Engineer: The target is allograft inflammatory factor 1: MSQTRDLQGGKAFGLLKAQQEERLDEINKQFLDDPKYSSDEDLPSKLEGFKEKYMEFDLNGNGDIDIMSLKRMLEKLGVPKTHLELKKLIGEVSSGSGETFSYPDFLRMMLGKRSAILKMILMYEEKAREKEKPTGPPAKKAISELP

The starting minibinder is: SNEGPAERAERLRIIAIEMYHMRAEIRRLEIKIILMKILGGGARKTIRDLEQQLRELEQALAKLKAMQ

Predicted complex (target, then binder):
Amino acid sequence: MSQTRDLQGGKAFGLLKAQQEERLDEINKQFLDDPKYSSDEDLPSKLEGFKEKYMEFDLNGNGDIDIMSLKRMLEKLGVPKTHLELKKLIGEVSSGSGETFSYPDFLRMMLGKRSAILKMILMYEEKAREKEKPTGPPAKKAISELP
Amino acid sequence: SNEGPAERAERLRIIAIEMYHMRAEIRRLEIKIILMKILGGGARKTIRDLEQQLRELEQALAKLKAMQ
């Protein structure tokens, strides 16, 4: 009885893992062809490494990482997070509003350009320049521009 | 100063919006650093670079907060 259950469970688990890996390989091919990332000379090597690490998580039936899988991984790495922190983390990574994130979500976070950070720096520098303007658009003037 | 109450209120609103966006980018960068550490030692230089960017953005946020 138990030996039959283990054999059937092991075969089904292996087939699921093979299907999951094949799906991740397809996603990697899409990212390799994406012009957004074409300047990264290490991209093929990075994507293979990301796939291997992503597969170390306990993936659900959709191939996604849920809050408990993330919690277990971070605890293994010695960086435990509270349930609320994990929910916030997943919310920032996920393209949806759910409690999971996908492999494409993971890749976009890991491969993300510094453009959002550069935008923040440029916006901050622009705010500093507005403080130096004599008179201009009133909606963006800062009080420190006045004597 | 020449700033009236309406102009002051608009300036503070704009600063609050900017701070909201900076905090969001700080959170995303912190998350990227956490996830990058999952990759192990091969990402050490990248992690150091990201941590420096985080410090720079935190400093910019602090300066913007001081303008309130």

Analyst: All structures and binding effects here are computed, not measured.

Engineer: What's the verdict on the binder mutations Glu25→Tyr and Asp49→Tyr?

Analyst: Unfavourable, with weaker predicted binding. Glu25, on the binder's first helix, rests against target Met120, while Asp49, on the second, grazes target Arg114. The mutant can't be placed reliably, so the cause is unclear. The starting design remains our template.

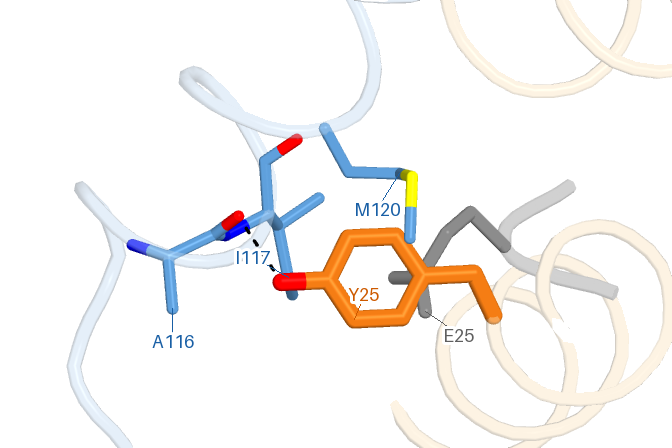
Glu25→Tyr near target Ala116, Ile117 and Met120, with the old side chain gray, the new one orange and target residues blue. These views use one predicted model apiece and draw its polar contacts as dashes; the text goes by what most predictions agree on, which may be fewer bonds.

Engineer: How do Glu3→Lys and Arg27→Tyr affect recognition of the target?

Analyst: Predicted recognition suffers, so neither is kept. Glu3 lies in a loop with no lasting target contact, but Arg27 forms a salt bridge with target Glu92. Losing that charge pair may matter, though the mutations come together and the new pose is uncertain.

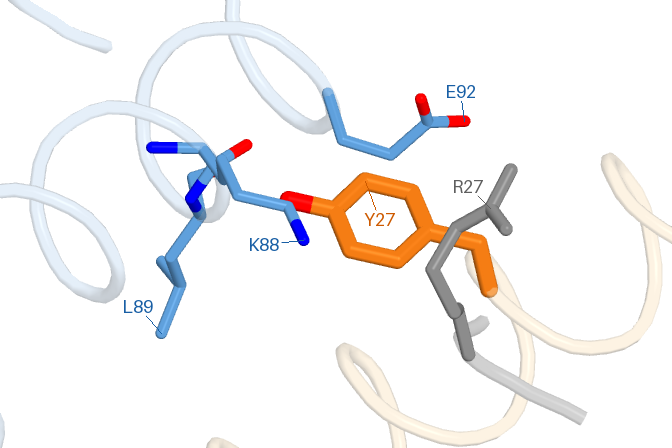
Arg27→Tyr beside target Lys88, Leu89 and Glu92.

Engineer: Is Ile31→Thr an improvement or a regression over the template?

Analyst: A large predicted improvement, and it becomes the template. Ile31, on the first helix, touches target Leu89, Glu92 and Met109, and threonine keeps Glu92 and Met109. The binder shifts, bringing its His21 onto target Ile117 and its Glu18 onto target Ile121, though close to the target's like-charged Glu125. A smaller, polar side chain may suit the spot beside Glu92 and let the helix settle better.

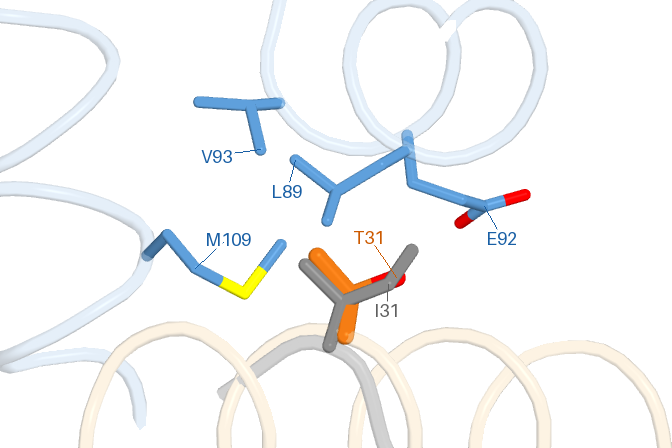
Ile31→Thr among target Leu89, Glu92, Val93 and Met109.

Engineer: Is Leu39→Phe favourable or unfavourable for binding?

Analyst: Neither; the prediction is neutral, and leucine stays. Leu39 lies against target Phe50, Lys53 and Met110, whereas phenylalanine meets Lys53, Tyr54, Phe57 and Phe106. It seems to trade one largely hydrophobic patch for another of similar value.

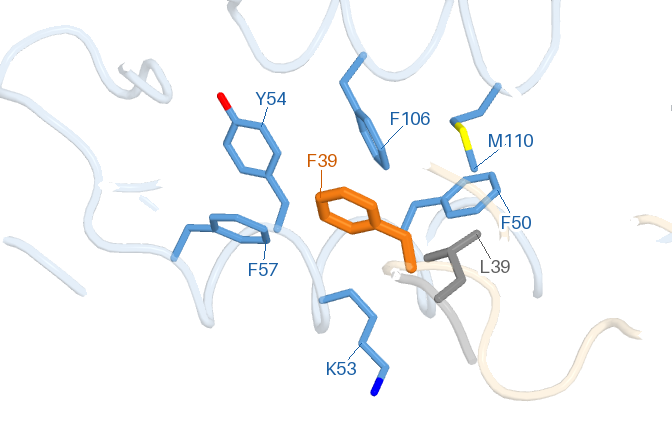
Leu39→Phe with target Phe50, Lys53, Tyr54, Phe57, Phe106 and Met110.

Engineer: Predict the outcome of Met36→Trp and Leu39→Met on complex formation.

Analyst: Complex formation is predicted to be favoured, and both join the template. Met36 touches only target Met110. Tryptophan keeps that contact, hydrogen-bonds to the Met110 backbone and reaches target Phe50. Met39 moves to the patch that Phe39 occupies in the previous mutant. Tryptophan's broad ring and hydrogen-bond donor offer a plausible explanation, but neither mutation appears alone.

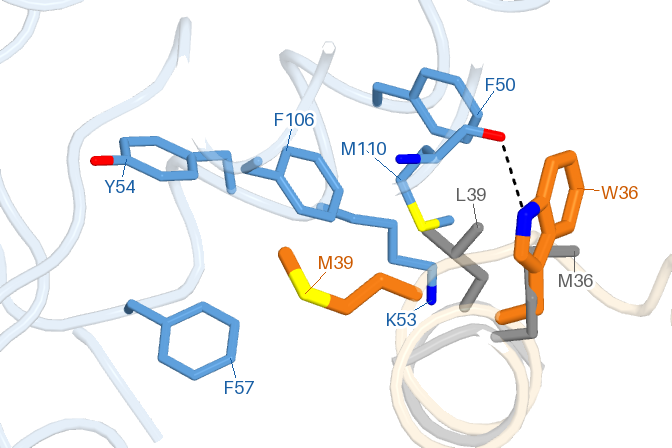
Leu39→Met and Met36→Trp with target Phe50, Lys53, Tyr54, Phe57, Phe106 and Met110.

Engineer: What's the verdict on Glu18→Phe, Met22→Ala and Lys63→Arg?

Analyst: Favourable: computed binding improves, and all three are kept. Phe18 spreads over target Ile117, Met120, Ile121 and Tyr124, replacing a negative charge near target Glu125. Ala22, like the methionine, only brushes the target. Lys63 sits near the target's positive Arg129, while Arg63 makes a salt bridge with Glu125. The pose also moves, laying binder Ile14 and Ile15 on target Tyr124. Better hydrophobic coverage and charge matching may both contribute.

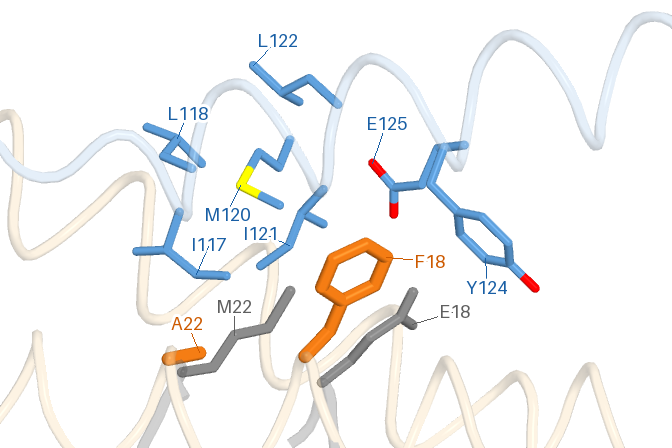
Glu18→Phe and Met22→Ala with target Ile117, Leu118, Met120, Ile121, Leu122, Tyr124 and Glu125.

Engineer: Help me understand what Leu35→Tyr, Trp36→Glu and Glu56→Tyr do to recognition.

Analyst: Modelled recognition suffers, and the template stands. Leu35 contacts target Phe106, Met109 and Met110; tyrosine leaves Met109 but reaches Leu89, Val93 and Phe101. Glu36 loses tryptophan's contact with target Phe50 and its backbone hydrogen bond, and Tyr56 gives up a salt bridge with target Arg114. Either loss could outweigh the added packing.

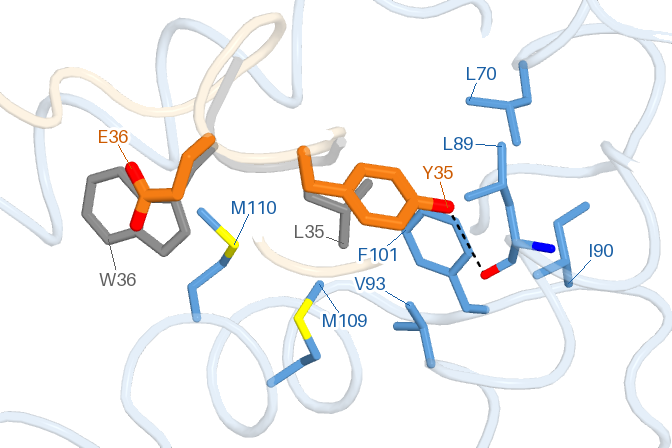
Leu35→Tyr and Trp36→Glu with target Leu70, Leu89, Ile90, Val93, Phe101, Met109 and Met110.

Engineer: In terms of binding, is Ala22→Phe an improvement or a regression?

Analyst: A predicted regression, so alanine stays. Ala22 skims target Ile117 and Ile121, while phenylalanine presses against Leu118, Ile121 and Leu122. The binder shifts, pulling its Ile14 and Ile15 off target Tyr124 and its Phe18 off target Ile117. The ring seems to gain local contact at its neighbours' expense.

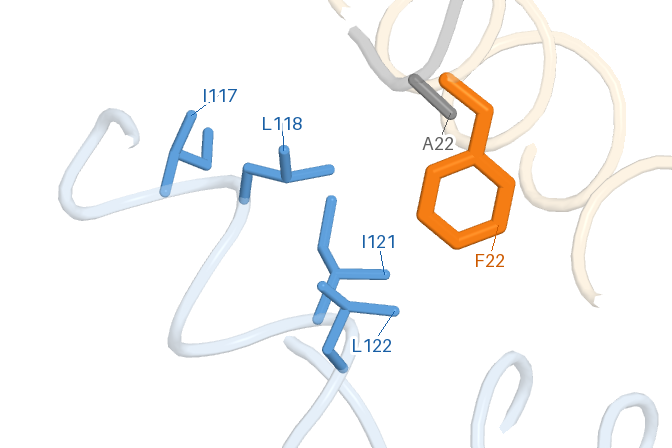
Ala22→Phe beside target Ile117, Leu118, Ile121 and Leu122.

Engineer: State whether His21→Ile is favourable or unfavourable.

Analyst: Neither; it looks neutral in the prediction and isn't adopted. Both side chains rest on target Ile117, which suggests that this contact needs neither histidine's ring nor its polarity.

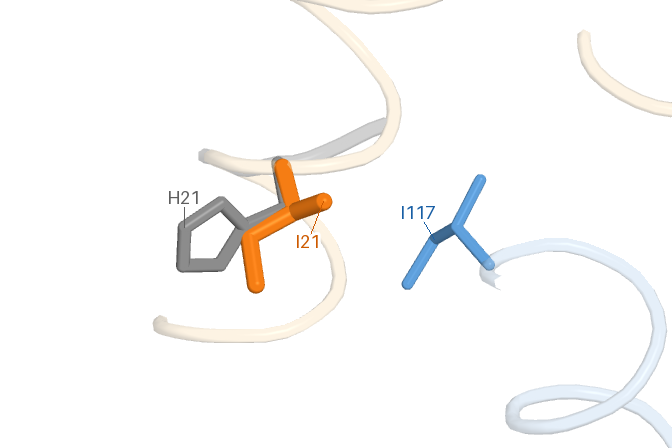
His21→Ile beside target Ile117.

Engineer: What do you predict for complex formation with Arg11→Leu, Ile15→Tyr and Leu64→Ser?

Analyst: It is predicted to be disfavoured, so the template is unchanged. Arg11 grazes target Tyr124 and Ile15 sits against it, but neither replacement holds a steady contact. Leu64 covers target Ile121, whereas the small, polar serine only brushes Glu125. The pose moves, and binder Ile14 also leaves Tyr124. Lost hydrophobic packing is a likely cause, though no single mutation can be blamed.

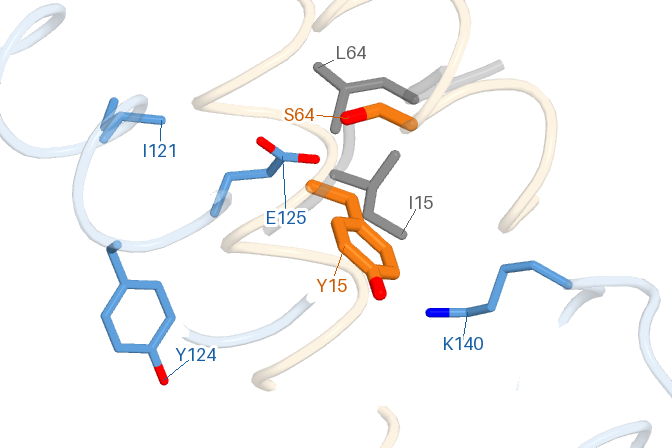
Leu64→Ser and Ile15→Tyr with target Ile121, Tyr124, Glu125 and Lys140.

Engineer: What's the verdict on Leu35→Tyr alone?

Analyst: Neutral. Predicted binding is about the same, and leucine stays. Tyrosine keeps target Phe106 and exchanges Met109 and Met110 for Leu70, Leu89, Val93 and Phe101, hydrogen-bonding to the Leu89 backbone. The pocket apparently accepts either residue, which points to Trp36→Glu, Glu56→Tyr or both as the trouble in the earlier triple mutant.

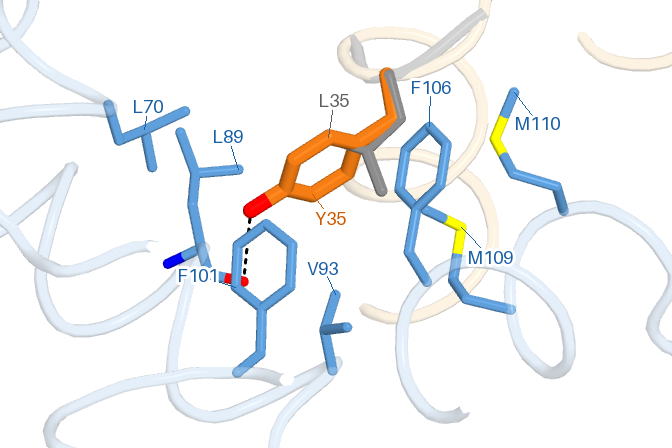
Leu35→Tyr among target Leu70, Leu89, Val93, Phe101, Phe106, Met109 and Met110.

Engineer: I wonder how Gly4→Ser, Phe18→Leu and His21→Ile affect recognition.

Analyst: Computed recognition looks essentially the same, and none is kept. Loop position 4 has no stable target contact either way, and Ile21 again takes histidine's place on target Ile117. Leu18 holds target Met120 and Tyr124 while losing Ile117 and Ile121, so a fairly large hydrophobic residue may suffice there without being aromatic.

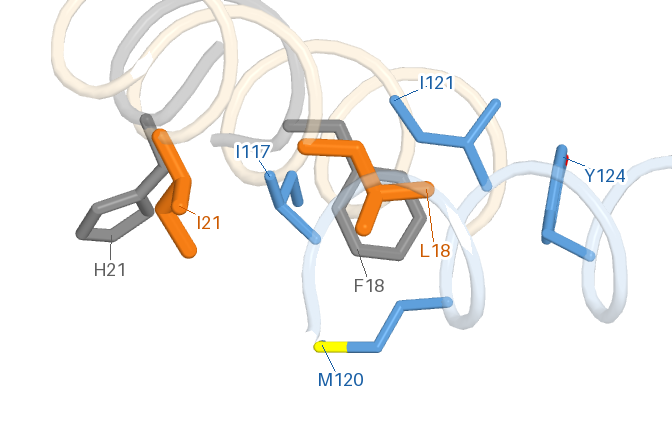
Phe18→Leu and His21→Ile with target Ile117, Met120, Ile121 and Tyr124.

Engineer: Is the mutant with Ile15→Leu and Arg23→Lys an improvement or a regression?

Analyst: Neither; it is predicted to perform on par, so the template stays. Leucine lies on target Tyr124 just as isoleucine does, and neither residue at binder position 23 engages the target steadily. Both swaps preserve the side chain's character.

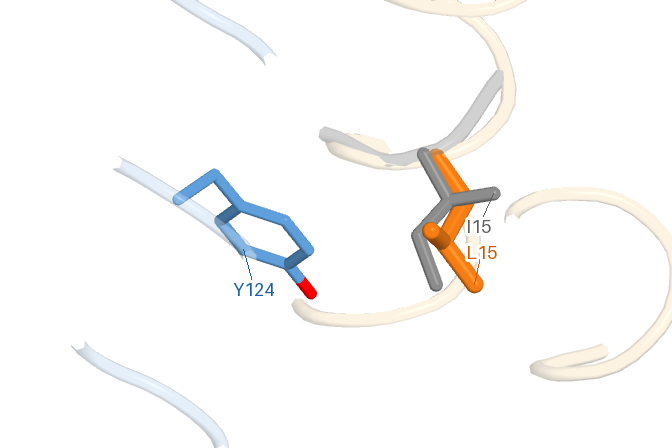
Ile15→Leu beside target Tyr124.

Engineer: Are Phe18→Val, Glu25→Trp and Arg28→Gln together favourable or unfavourable?

Analyst: Unfavourable in the prediction, and they are dropped. Of phenylalanine's target partners, the short valine keeps only Ile121. Trp25 retains target Ser115 and Ile117 and adds Arg114. Arg28 lies on target Met109 and hydrogen-bonds to the Lys113 backbone, while glutamine bonds to target Glu92 instead. Thinner coverage at position 18 may hurt, but it can't be separated from the other changes.

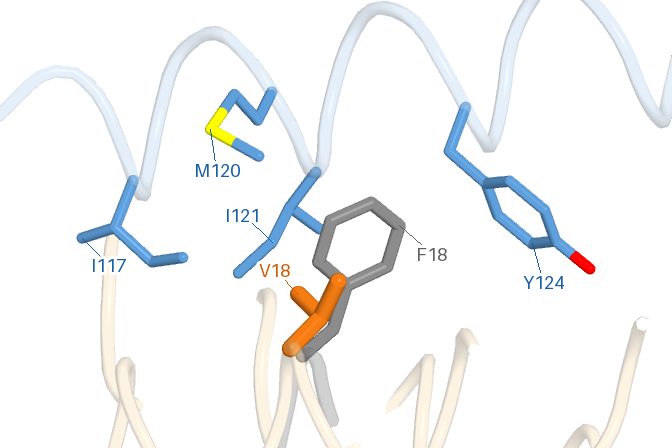
Phe18→Val with target Ile117, Met120, Ile121 and Tyr124.

Engineer: Predict the effect of Ile38→Val, Leu57→Glu and Ala60→Phe on complex formation.

Analyst: It is predicted to be strongly disfavoured, and none carries forward. Val38 keeps target Leu74 and Leu77 but loses Lys53, Phe57 and Met73. Glu57 loses target Ile117 and puts a charge against the hydrophobic Leu118. Phe60 adds target Glu125 to alanine's contact with Ile121, while binder Ile14 and Ile15 leave target Tyr124. An underfilled pocket, a misplaced charge and crowding could each contribute.

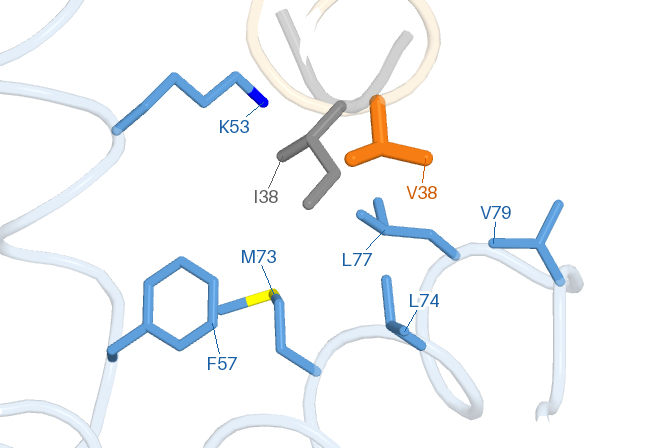
Ile38→Val among target Lys53, Phe57, Met73, Leu74, Leu77 and Val79.

Engineer: What's the verdict on Trp36→Leu and Ala60→Tyr?

Analyst: Unfavourable, with much weaker predicted binding, so the template holds. Leu36 still touches target Met110 but loses the backbone hydrogen bond and Phe50. Where Ala60 meets only target Ile121, tyrosine also reaches Tyr124 and Glu125. The binder shifts, and its Ile14 and Ile15 again leave Tyr124. Both mutants with a ring at position 60 show that loss, suggesting limited room there, though neither isolates the mutation.

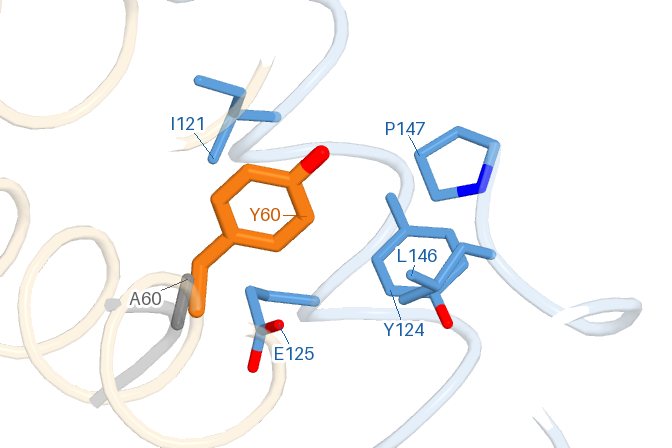
Ala60→Tyr, with the old binder laid onto the new pose, near target Ile121, Tyr124, Glu125, Leu146 and Pro147.

Engineer: Which design is best overall?

Analyst: The template carrying Glu18→Phe, Met22→Ala, Ile31→Thr, Met36→Trp, Leu39→Met and Lys63→Arg. It is predicted to bind far better than the start, with a confidently modelled interface.

Its sequence is: SNEGPAERAERLRIIAIFMYHARAEIRRLETKIILWKIMGGGARKTIRDLEQQLRELEQALARLKAMQ

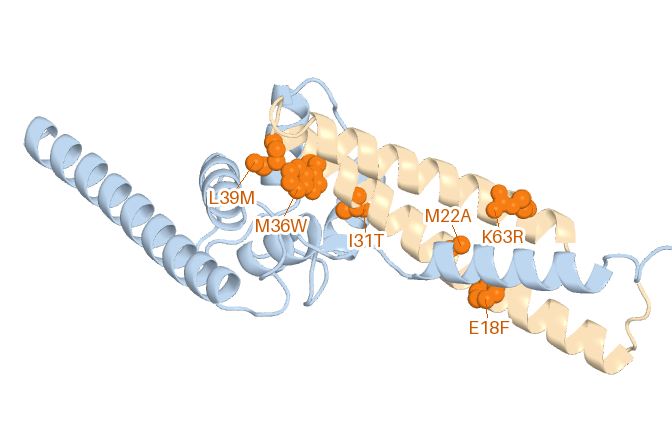
The whole final complex, with the target pale blue, the binder pale orange and side chains that differ from the start as orange spheres.

Engineer: What does this target want from a binder?

Analyst: The predictions favour hydrophobic packing at both ends of the interface, with a small, polar threonine at binder position 31 beside target Glu92 as the clearest single gain. At one end, they favour leucine or tyrosine at 35, tryptophan at 36 against target Phe50 and Met110, isoleucine at 38 and a hydrophobic residue such as methionine at 39.

At the other end, the target helix from Ile117 to Tyr124 is best covered by aliphatic residues at binder positions 14, 15, 57 and 64, phenylalanine or leucine at 18, and histidine or isoleucine at 21. The favoured design also matches charges, pairing binder Arg27, Glu56 and Arg63 with target Glu92, Arg114 and Glu125, respectively.

The predictions argue against bulky rings at 22 and probably 60, where alanine fits. They also discourage breaking those salt bridges or putting short or charged side chains in place of the hydrophobic anchors, although that evidence comes from combined mutations.